The target was a FeoA domain-containing protein from Actinomycetaceae, and the sequence used may represent just one domain of it. The binding site spanned several strands, their adjoining loops and part of a helix.

Target sequence: MTATEMPLARARAGSLVELTNLHMPTTLRMQELGLRAGAHAAVAARGAFGGVVLNVAGSRLAVDRHSAQLITVRTLGDAA

The starting binder, an antibody Fv: VH: EVQLVESGPSLVKPSQTLSLTCSVTGDSMTYVSWNWIRKFPGNKLEFMGYIYDDGYIIYKPSLKSRISITRDTSKNQYFLQLNSVTAEDTATYYCARYKQDEDNDIVTDAYWGQGTSVTVSS VL: DIQMTQTTSSLSASLGDGITISCRASQDISNILNWYQQKPDGTVKLLIYYASKLASGVPSRFSGSGSGTDYSLTISNLEQEDIATYFCQQYGTMPLTFGGGTKLEIK

Here is the predicted structure of the unmutated complex.
């Protein structure tokens, strides 16, 4: 594990991230939005129960806490 | 069907630790949080904190220095400890299970216990 | 913290009437709001989730509406069993916060 990677569940709102690994099967919704290793997403919000809302290519995707623990990301900076 | 029962002392002296148990019967589920909520004598409700099904814990910031939530999964029990209590901690204490949709953060079910009344007095 | 305000602390109504209970949030909560019923014996039941969706087992005479900062619970065709306190809760932003409750009495 590199020092720059973290679970998506730990990413802060307002950050831009690159997905580095998905340790779970992707849902159809995730596939439709191109959410795969190498994809860029902005962390739009964090949910009250530990989930994460992403902006991916102009669309919002809510990711539950369990899935957010199984997705690793690298922080690219603040979202524009 | 899920049932929650709070138990513990009904009277606690100031400066002591309040310890409560939430005993749960029924099926275990994922995508759930076990919440502690209290109702003060004026009927005001206050969220205190939760433990999620994976052990993730959140406390209300104003209580963070005094509160501890833990669990014993083998007994299906959830515990609240509130340190250094004062008369202002007199309330009815509830545990509540909130279930979330697998695909988003929307709470689709919530089950509350009956509540247990706690008085903090000399 | 997001403040949830129920300006009406108590209501009195007759069997068969309809009532509406209001809940206002101090900021936009994007429909991330529940309504609960607490019976006099202390039992708490989820009535409405996500502002307008009916919880399992709840009679259709209960309905929720609203958006943004303003939300309402409507109970039509009141029955004796509806004697209770009704409160809203937002769960979009930590800490979770509750309205002050509205006590319903039946004449």
């Amino acid at each position: 594990m590199t020092a720059t990677e973290m679970p998506l569940a730990r990413a802060r709102a307002g950050s831009l991230v690159e997905l580095t690994n998905l340790h779970m099967p992707t849902t159809l919704r995730m596939q439709e939005l191109g959410l795969r290793a190498g994809a860029h997403a902005a962390v739009a919000a964090r949910g009250a129960f530990g989930g994460v809302v992403l902006n991916v290519a102009g669309s919002r995707l809510a990711v539950d806490r369990h899935s957010a623990q199984l997705i690793t990301v690298r922080t690219l900076g603040d979202a524009a | 069907e899920v049932q929650l029962v709070e138990s513990g002392p009904s009277l606690v002296k100031p400066s002591q630790t309040l310890s409560l148990t939430c005993s749960v019967t029924g099926d275990s589920m994922t995508y759930v949080s076990w919440n502690w909520i209290r109702k003060f004598p004026g009927n005001k409700l206050e969220f205190m904190g939760y433990i999620y099904d994976d052990g993730y814990i959140i406390y209300k910031p104003s209580l963070k220095s005094r509160i501890s939530i833990t669990r014993d999964t083998s007994k299906n029990q959830y515990f609240l400890q509130l340190n250094s209590v004062t008369a202002e901690d007199t309330a009815t204490y509830y545990c509540a299970r909130y279930k979330q949709d697998e695909d988003n953060d929307i709470v689709t079910d919530a089950y509350w216990g009956q509540g247990t009344s706690v008085t903090v007095s000399s | 913290d997001i403040q949830m305000t129920q300006t009406t602390s108590s209501l009195s109504a007759s069997l068969g009437d309809g009532i509406t209970i209001s809940c206002r949030a101090s900021q936009d909560i994007s429909n991330i709001l529940n309504w609960y019923q607490q019976k006099p014996d202390g039992t708490v039941k989820l009535l409405i989730y996500y502002a307008s969706k009916l919880a399992s087992g709840v009679p259709s005479r209960f309905s929720g509406s609203g958006s943004g900062t303003d939300y309402s619970l409507t109970i039509s065709n009141l029955e004796q069993e509806d004697i209770a306190t009704y409160f809203c809760q937002q769960y979009g932003t930590m800490p979770l916060t509750f309205g002050g409750g509205t006590k319903l009495e039946i004449k």

Residues are numbered sequentially along each chain, not by an antibody convention. All structures and outcomes here were computed, not measured.

In the starting model, target Phe49 lay among side chains from both antibody chains, including heavy-chain Tyr50 and Tyr98 and light-chain Tyr91 and Leu96. Heavy-chain Asp54 formed a salt bridge with target Arg65.

The first candidate combined heavy-chain Q100L and N104T with light-chain T93G, and was strongly favored by the calculation. In CDR-H3, Leu100 replaced a polar glutamine against target Phe49, plausibly a better match for the ring, while Thr104 kept asparagine's contact with target Ala62. Light-chain Gly93 only grazed the target, much as threonine had.

Nearby, heavy-chain Asp103 gained a backbone hydrogen bond with target Asp64, and heavy-chain Asp105 bonded to the backbone of target Arg65, while heavy-chain Tyr31 and Asp53 let go of target His66. No single mutation could take the credit, and all three were carried forward as the running best.

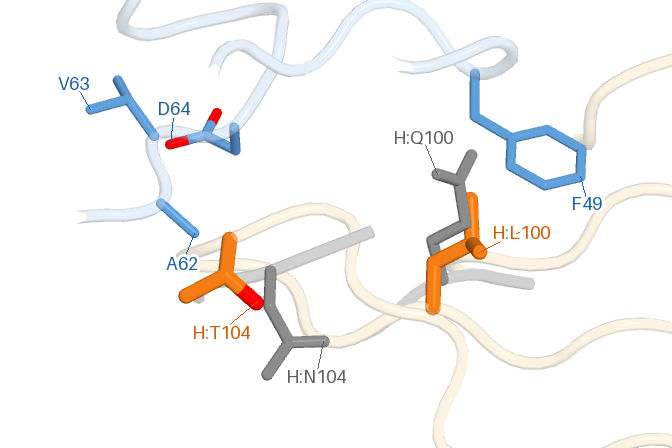
Heavy-chain N104T and Q100L by target Phe49 and Ala62, with old side chains in gray, new ones in orange and target residues in blue. These views use one predicted model apiece and draw its polar contacts as dashes; some don't hold up in repeat predictions, and the text doesn't count them.

Heavy-chain N35F and D103N, together with light-chain N31H, were predicted to be very damaging. Previously, Asn35 had brushed target Phe49, Asp103 had bonded to target Asp64, and Asn31 had rested on target Arg60. The candidate could not be placed reliably on the target, so the cause remained unclear.

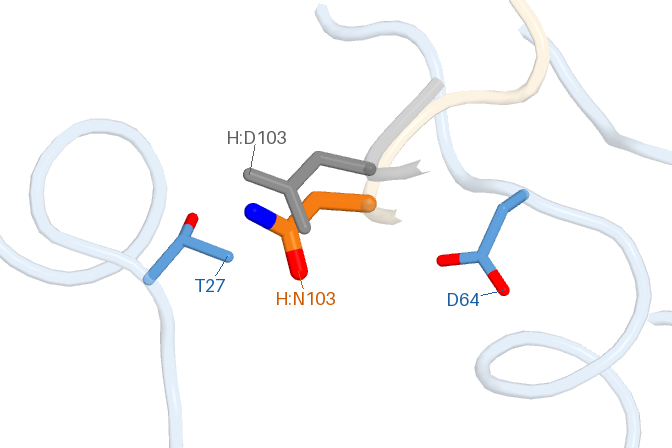
Heavy-chain D103N beside target Thr27 and Asp64.

Light-chain I32L outperformed the running best in silico and took its place. Both isoleucine and leucine at this CDR-L1 position lay against target Val53. Moving the side chain's branch point may have improved the hydrophobic fit, though the contacts showed no difference.

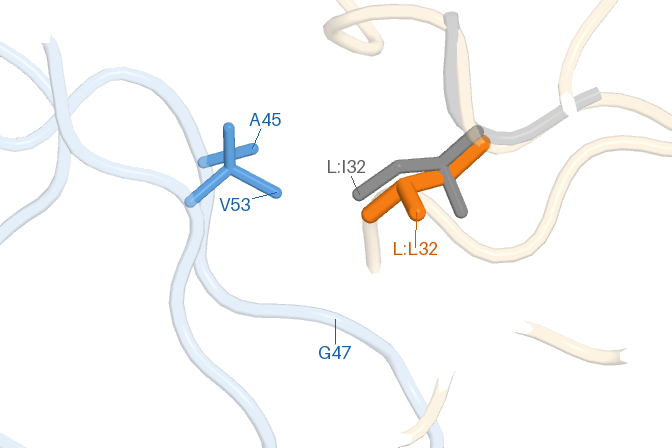
Light-chain I32L near target Ala45, Gly47 and Val53.

For light-chain D28Y, the predicted effect was strongly negative. The CDR-L1 aspartate had only skimmed target Ala44, and tyrosine found no consistent partner. So small a change in contact did not explain the result.

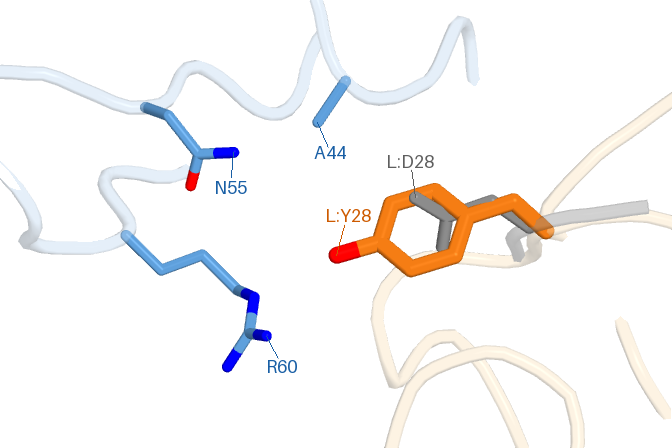
Light-chain D28Y with target Ala44, Asn55 and Arg60.

Light-chain S30V was predicted to be tolerated, with essentially no net change. Serine had touched target Val53, and valine also reached target Ala45 and Arg60. However, light-chain Leu32 lost its own contact with Val53, and heavy-chain Asp105 came close to the like charge of target Asp64. Gains and losses may have cancelled, and serine stayed.

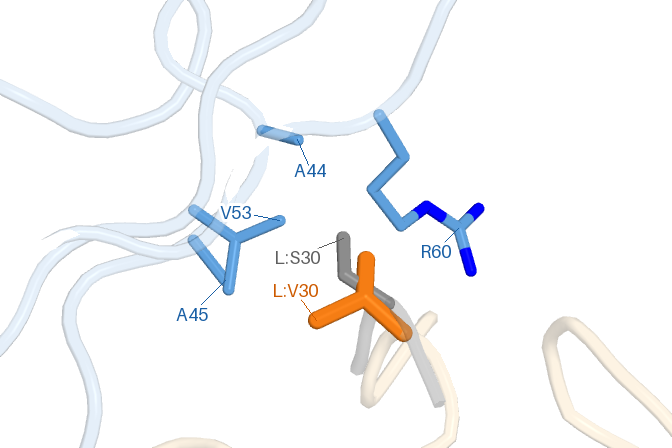
Light-chain S30V among target Ala45, Val53 and Arg60.

The calculation heavily disfavored heavy-chain Y52Q and T104Y combined with light-chain L96Y. The original residues had met target Arg65, Ala62 and the Ala48–Phe49 pair, respectively. The new tyrosines may have crowded the interface, but there was no trustworthy model of the complex to check.

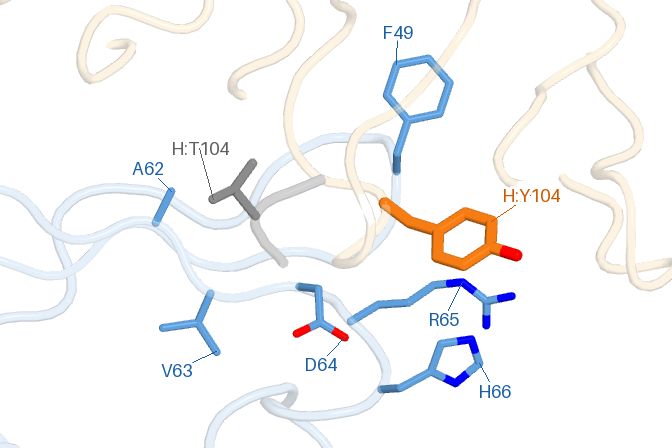
Heavy-chain T104Y, overlaid on the earlier pose, near target Phe49, Ala62 and Asp64.

Heavy-chain Y98D was predicted to destabilize the complex greatly. Aspartate still touched target Phe49, as the CDR-H3 tyrosine had, but it offered a small charged group in place of a broad aromatic surface. Burying that charge against a nonpolar ring was probably costly.

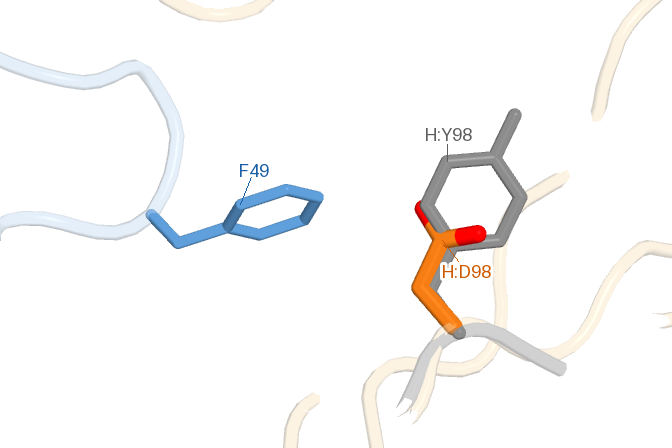
Heavy-chain Y98D next to target Phe49.

With heavy-chain D103Y, the design underperformed in silico. Tyrosine preserved both the contact with target Thr27 and the backbone hydrogen bond with target Asp64. The contacts therefore left the preference for aspartate unexplained.

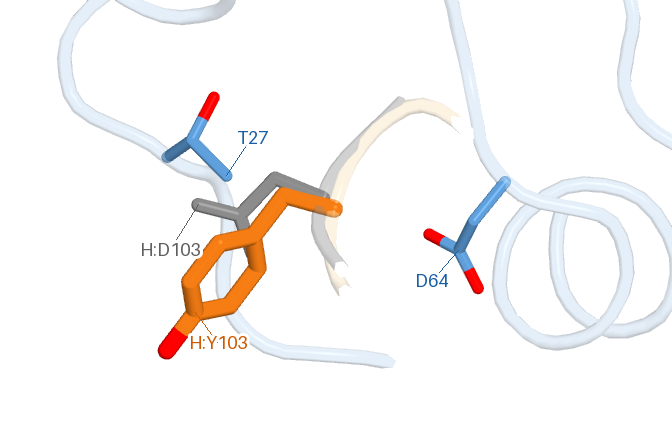
Heavy-chain D103Y alongside target Thr27 and Asp64.

Heavy-chain Y50E, D54R and I106L together had a large negative predicted effect. Tyr50 had bonded to the backbone of target Ala48 and leaned on Phe49, Asp54 had paired with target Arg65, and Ile106 had touched target Ala62. No dependable binding geometry emerged. A charge beside Phe49 and an arginine facing Arg65 were both plausible liabilities.

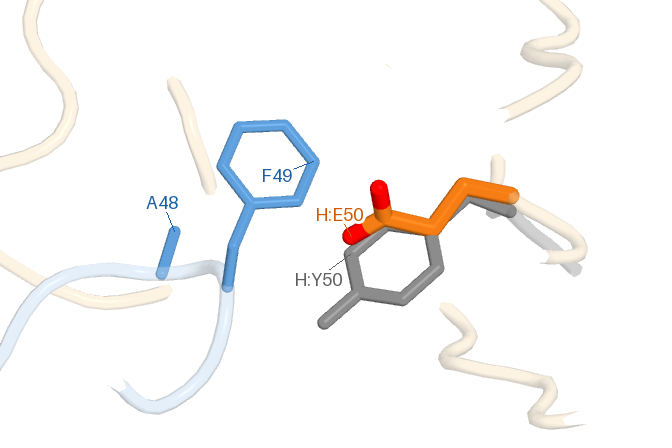
Heavy-chain Y50E, overlaid on the earlier pose, by target Ala48 and Phe49.

Heavy-chain L100Q and T104N with light-chain G93T underperformed by a wide margin in silico. This reversed the first candidate, removing the leucine on target Phe49, the threonine on target Ala62 and the glycine near target Arg46 and Ala48. The binder's placement became uncertain, supporting the value of the trio without separating its members.

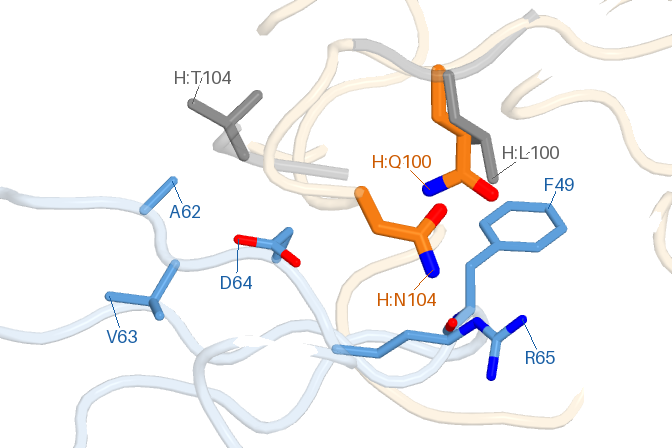
Heavy-chain T104N and L100Q, overlaid on the earlier pose, near target Phe49 and Ala62.

A candidate carrying heavy-chain T104R and light-chain Y91M and L96W was strongly disfavored by the calculation. Arg104 hardly reached target Ala62, threonine's former partner. Met91 still met target Phe49 but lost tyrosine's backbone hydrogen bond with target Ala48, while Trp96 kept leucine's contacts with both. The binder shifted, perhaps to accommodate the added bulk, and heavy-chain Asp103 and Asp105 lost their bonds to the target backbone.

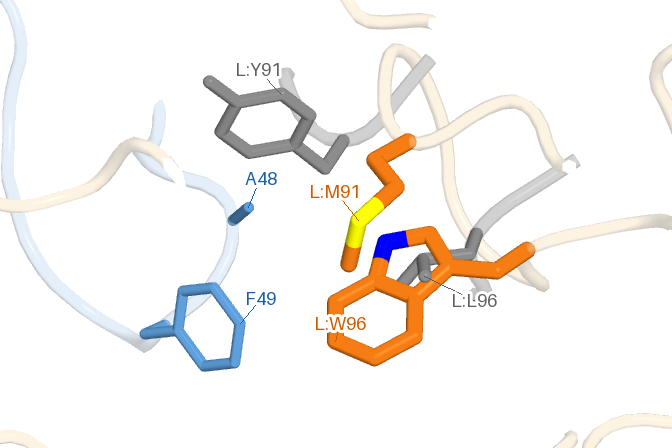
Light-chain L96W and Y91M around target Ala48 and Phe49.

Heavy-chain Y50W, D54Q and D105W were predicted to be highly damaging. Trp50 stayed on target Phe49 but lacked tyrosine's hydrogen bond to Ala48, and neutral Gln54 gave up the salt bridge with target Arg65. As the binder moved, Trp105 bonded to the target backbone at Ala48 instead of Arg65. The new contacts apparently did not make up for the old polar ones.

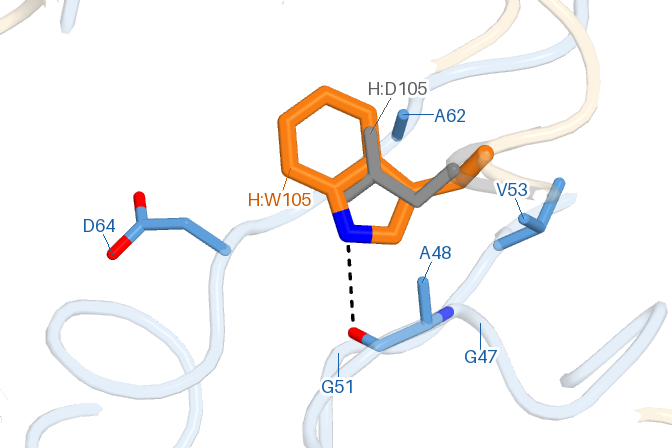
Heavy-chain D105W near target Gly47, Ala48, Ala62 and Asp64, with the old binder overlaid on the new pose.

On its own, heavy-chain T104V sharply underperformed in silico. Valine is nearly threonine's shape, with a methyl replacing the hydroxyl, and it still touched target Ala62. Yet heavy-chain Asp103 and Asp105 lost their bonds to the target backbone, and heavy-chain Ile106 left Ala62, while contacts with target His66 returned. This suggested that a hydroxyl on a small side chain helped hold CDR-H3 in position.

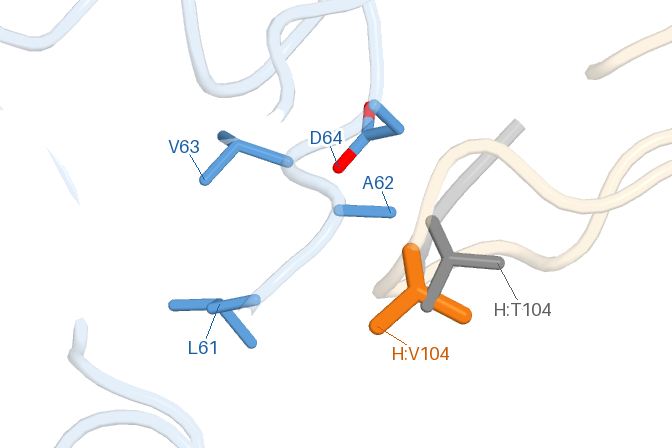
Heavy-chain T104V beside target Ala62, Val63 and Asp64.

The predicted effect of heavy-chain D105Q was large and negative. Aspartate had nestled against target Gly51, Asp64 and Arg65, bonding to the backbone of Arg65. Glutamine retained only the Asp64 contact, and neighboring heavy-chain Asp103 and Thr104 lost their partners too. The longer, neutral side chain probably could not reproduce aspartate's bonding geometry.

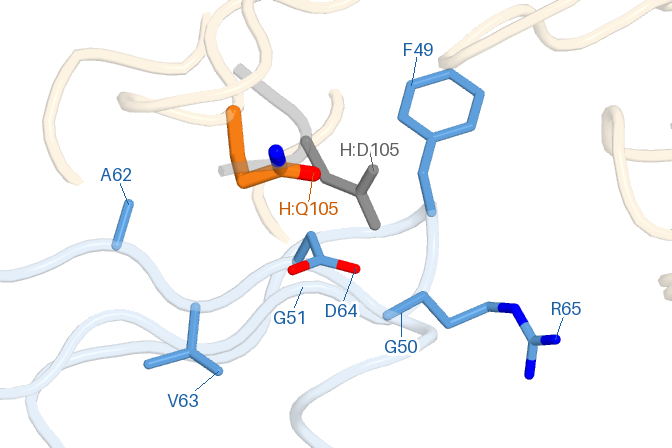
Heavy-chain D105Q with target Gly51, Asp64 and Arg65.

Combining heavy-chain D54Y and D105N with light-chain G92N was predicted to destabilize the complex severely. These mutations removed the acidic side chains that had engaged target Arg65 and added bulk where glycine had skirted target Ala45 through Gly47. Any of them could have contributed, since the bound arrangement was too uncertain to interpret.

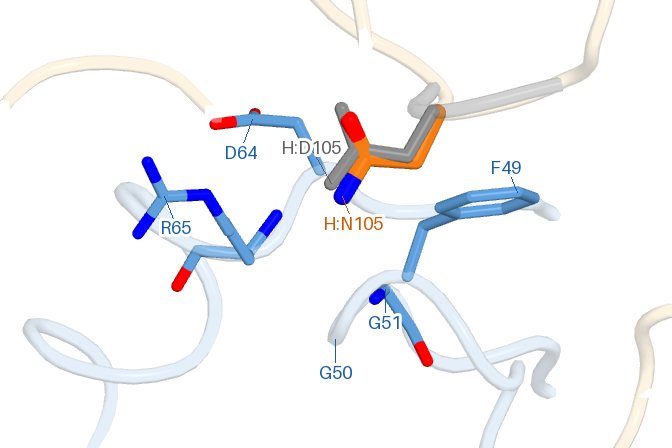
Heavy-chain D105N, overlaid on the earlier pose, by target Gly51, Asp64 and Arg65.

The best design overall carried heavy-chain Q100L and N104T plus light-chain I32L and T93G. It far outperformed the start in silico, although its predicted interface was only moderately confident.

Its sequence: VH: EVQLVESGPSLVKPSQTLSLTCSVTGDSMTYVSWNWIRKFPGNKLEFMGYIYDDGYIIYKPSLKSRISITRDTSKNQYFLQLNSVTAEDTATYYCARYKLDEDTDIVTDAYWGQGTSVTVSS VL: DIQMTQTTSSLSASLGDGITISCRASQDISNLLNWYQQKPDGTVKLLIYYASKLASGVPSRFSGSGSGTDYSLTISNLEQEDIATYFCQQYGGMPLTFGGGTKLEIK

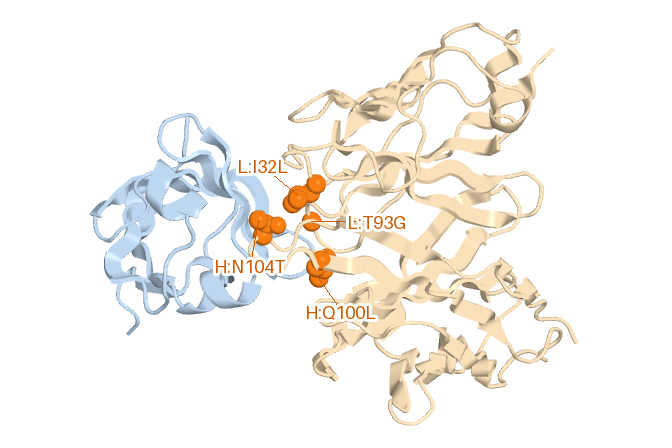
The whole final complex, with the target in pale blue, the binder in pale orange and side chains that differ from the start as orange spheres.

For this target, the predictions favored an aromatic and aliphatic pocket around target Phe49, built from heavy-chain Tyr50, Tyr98, Leu100 and Val107 and light-chain Tyr91 and Leu96. Against target Val53, they preferred leucine to isoleucine at light-chain position 32 and accepted serine or valine at position 30. Light-chain Gly93 was favored only as part of a group.

They also favored short polar side chains along target Ala62 through Arg65: heavy-chain Asp103, Thr104 and Asp105, with heavy-chain Asp54 supplying the salt bridge. The clearest things to avoid were an acid at heavy-chain position 98, tyrosine at light-chain position 28, and even modest changes to heavy-chain Thr104 or Asp105. Larger rings around Phe49 were also disfavored, though they were only tested alongside other mutations.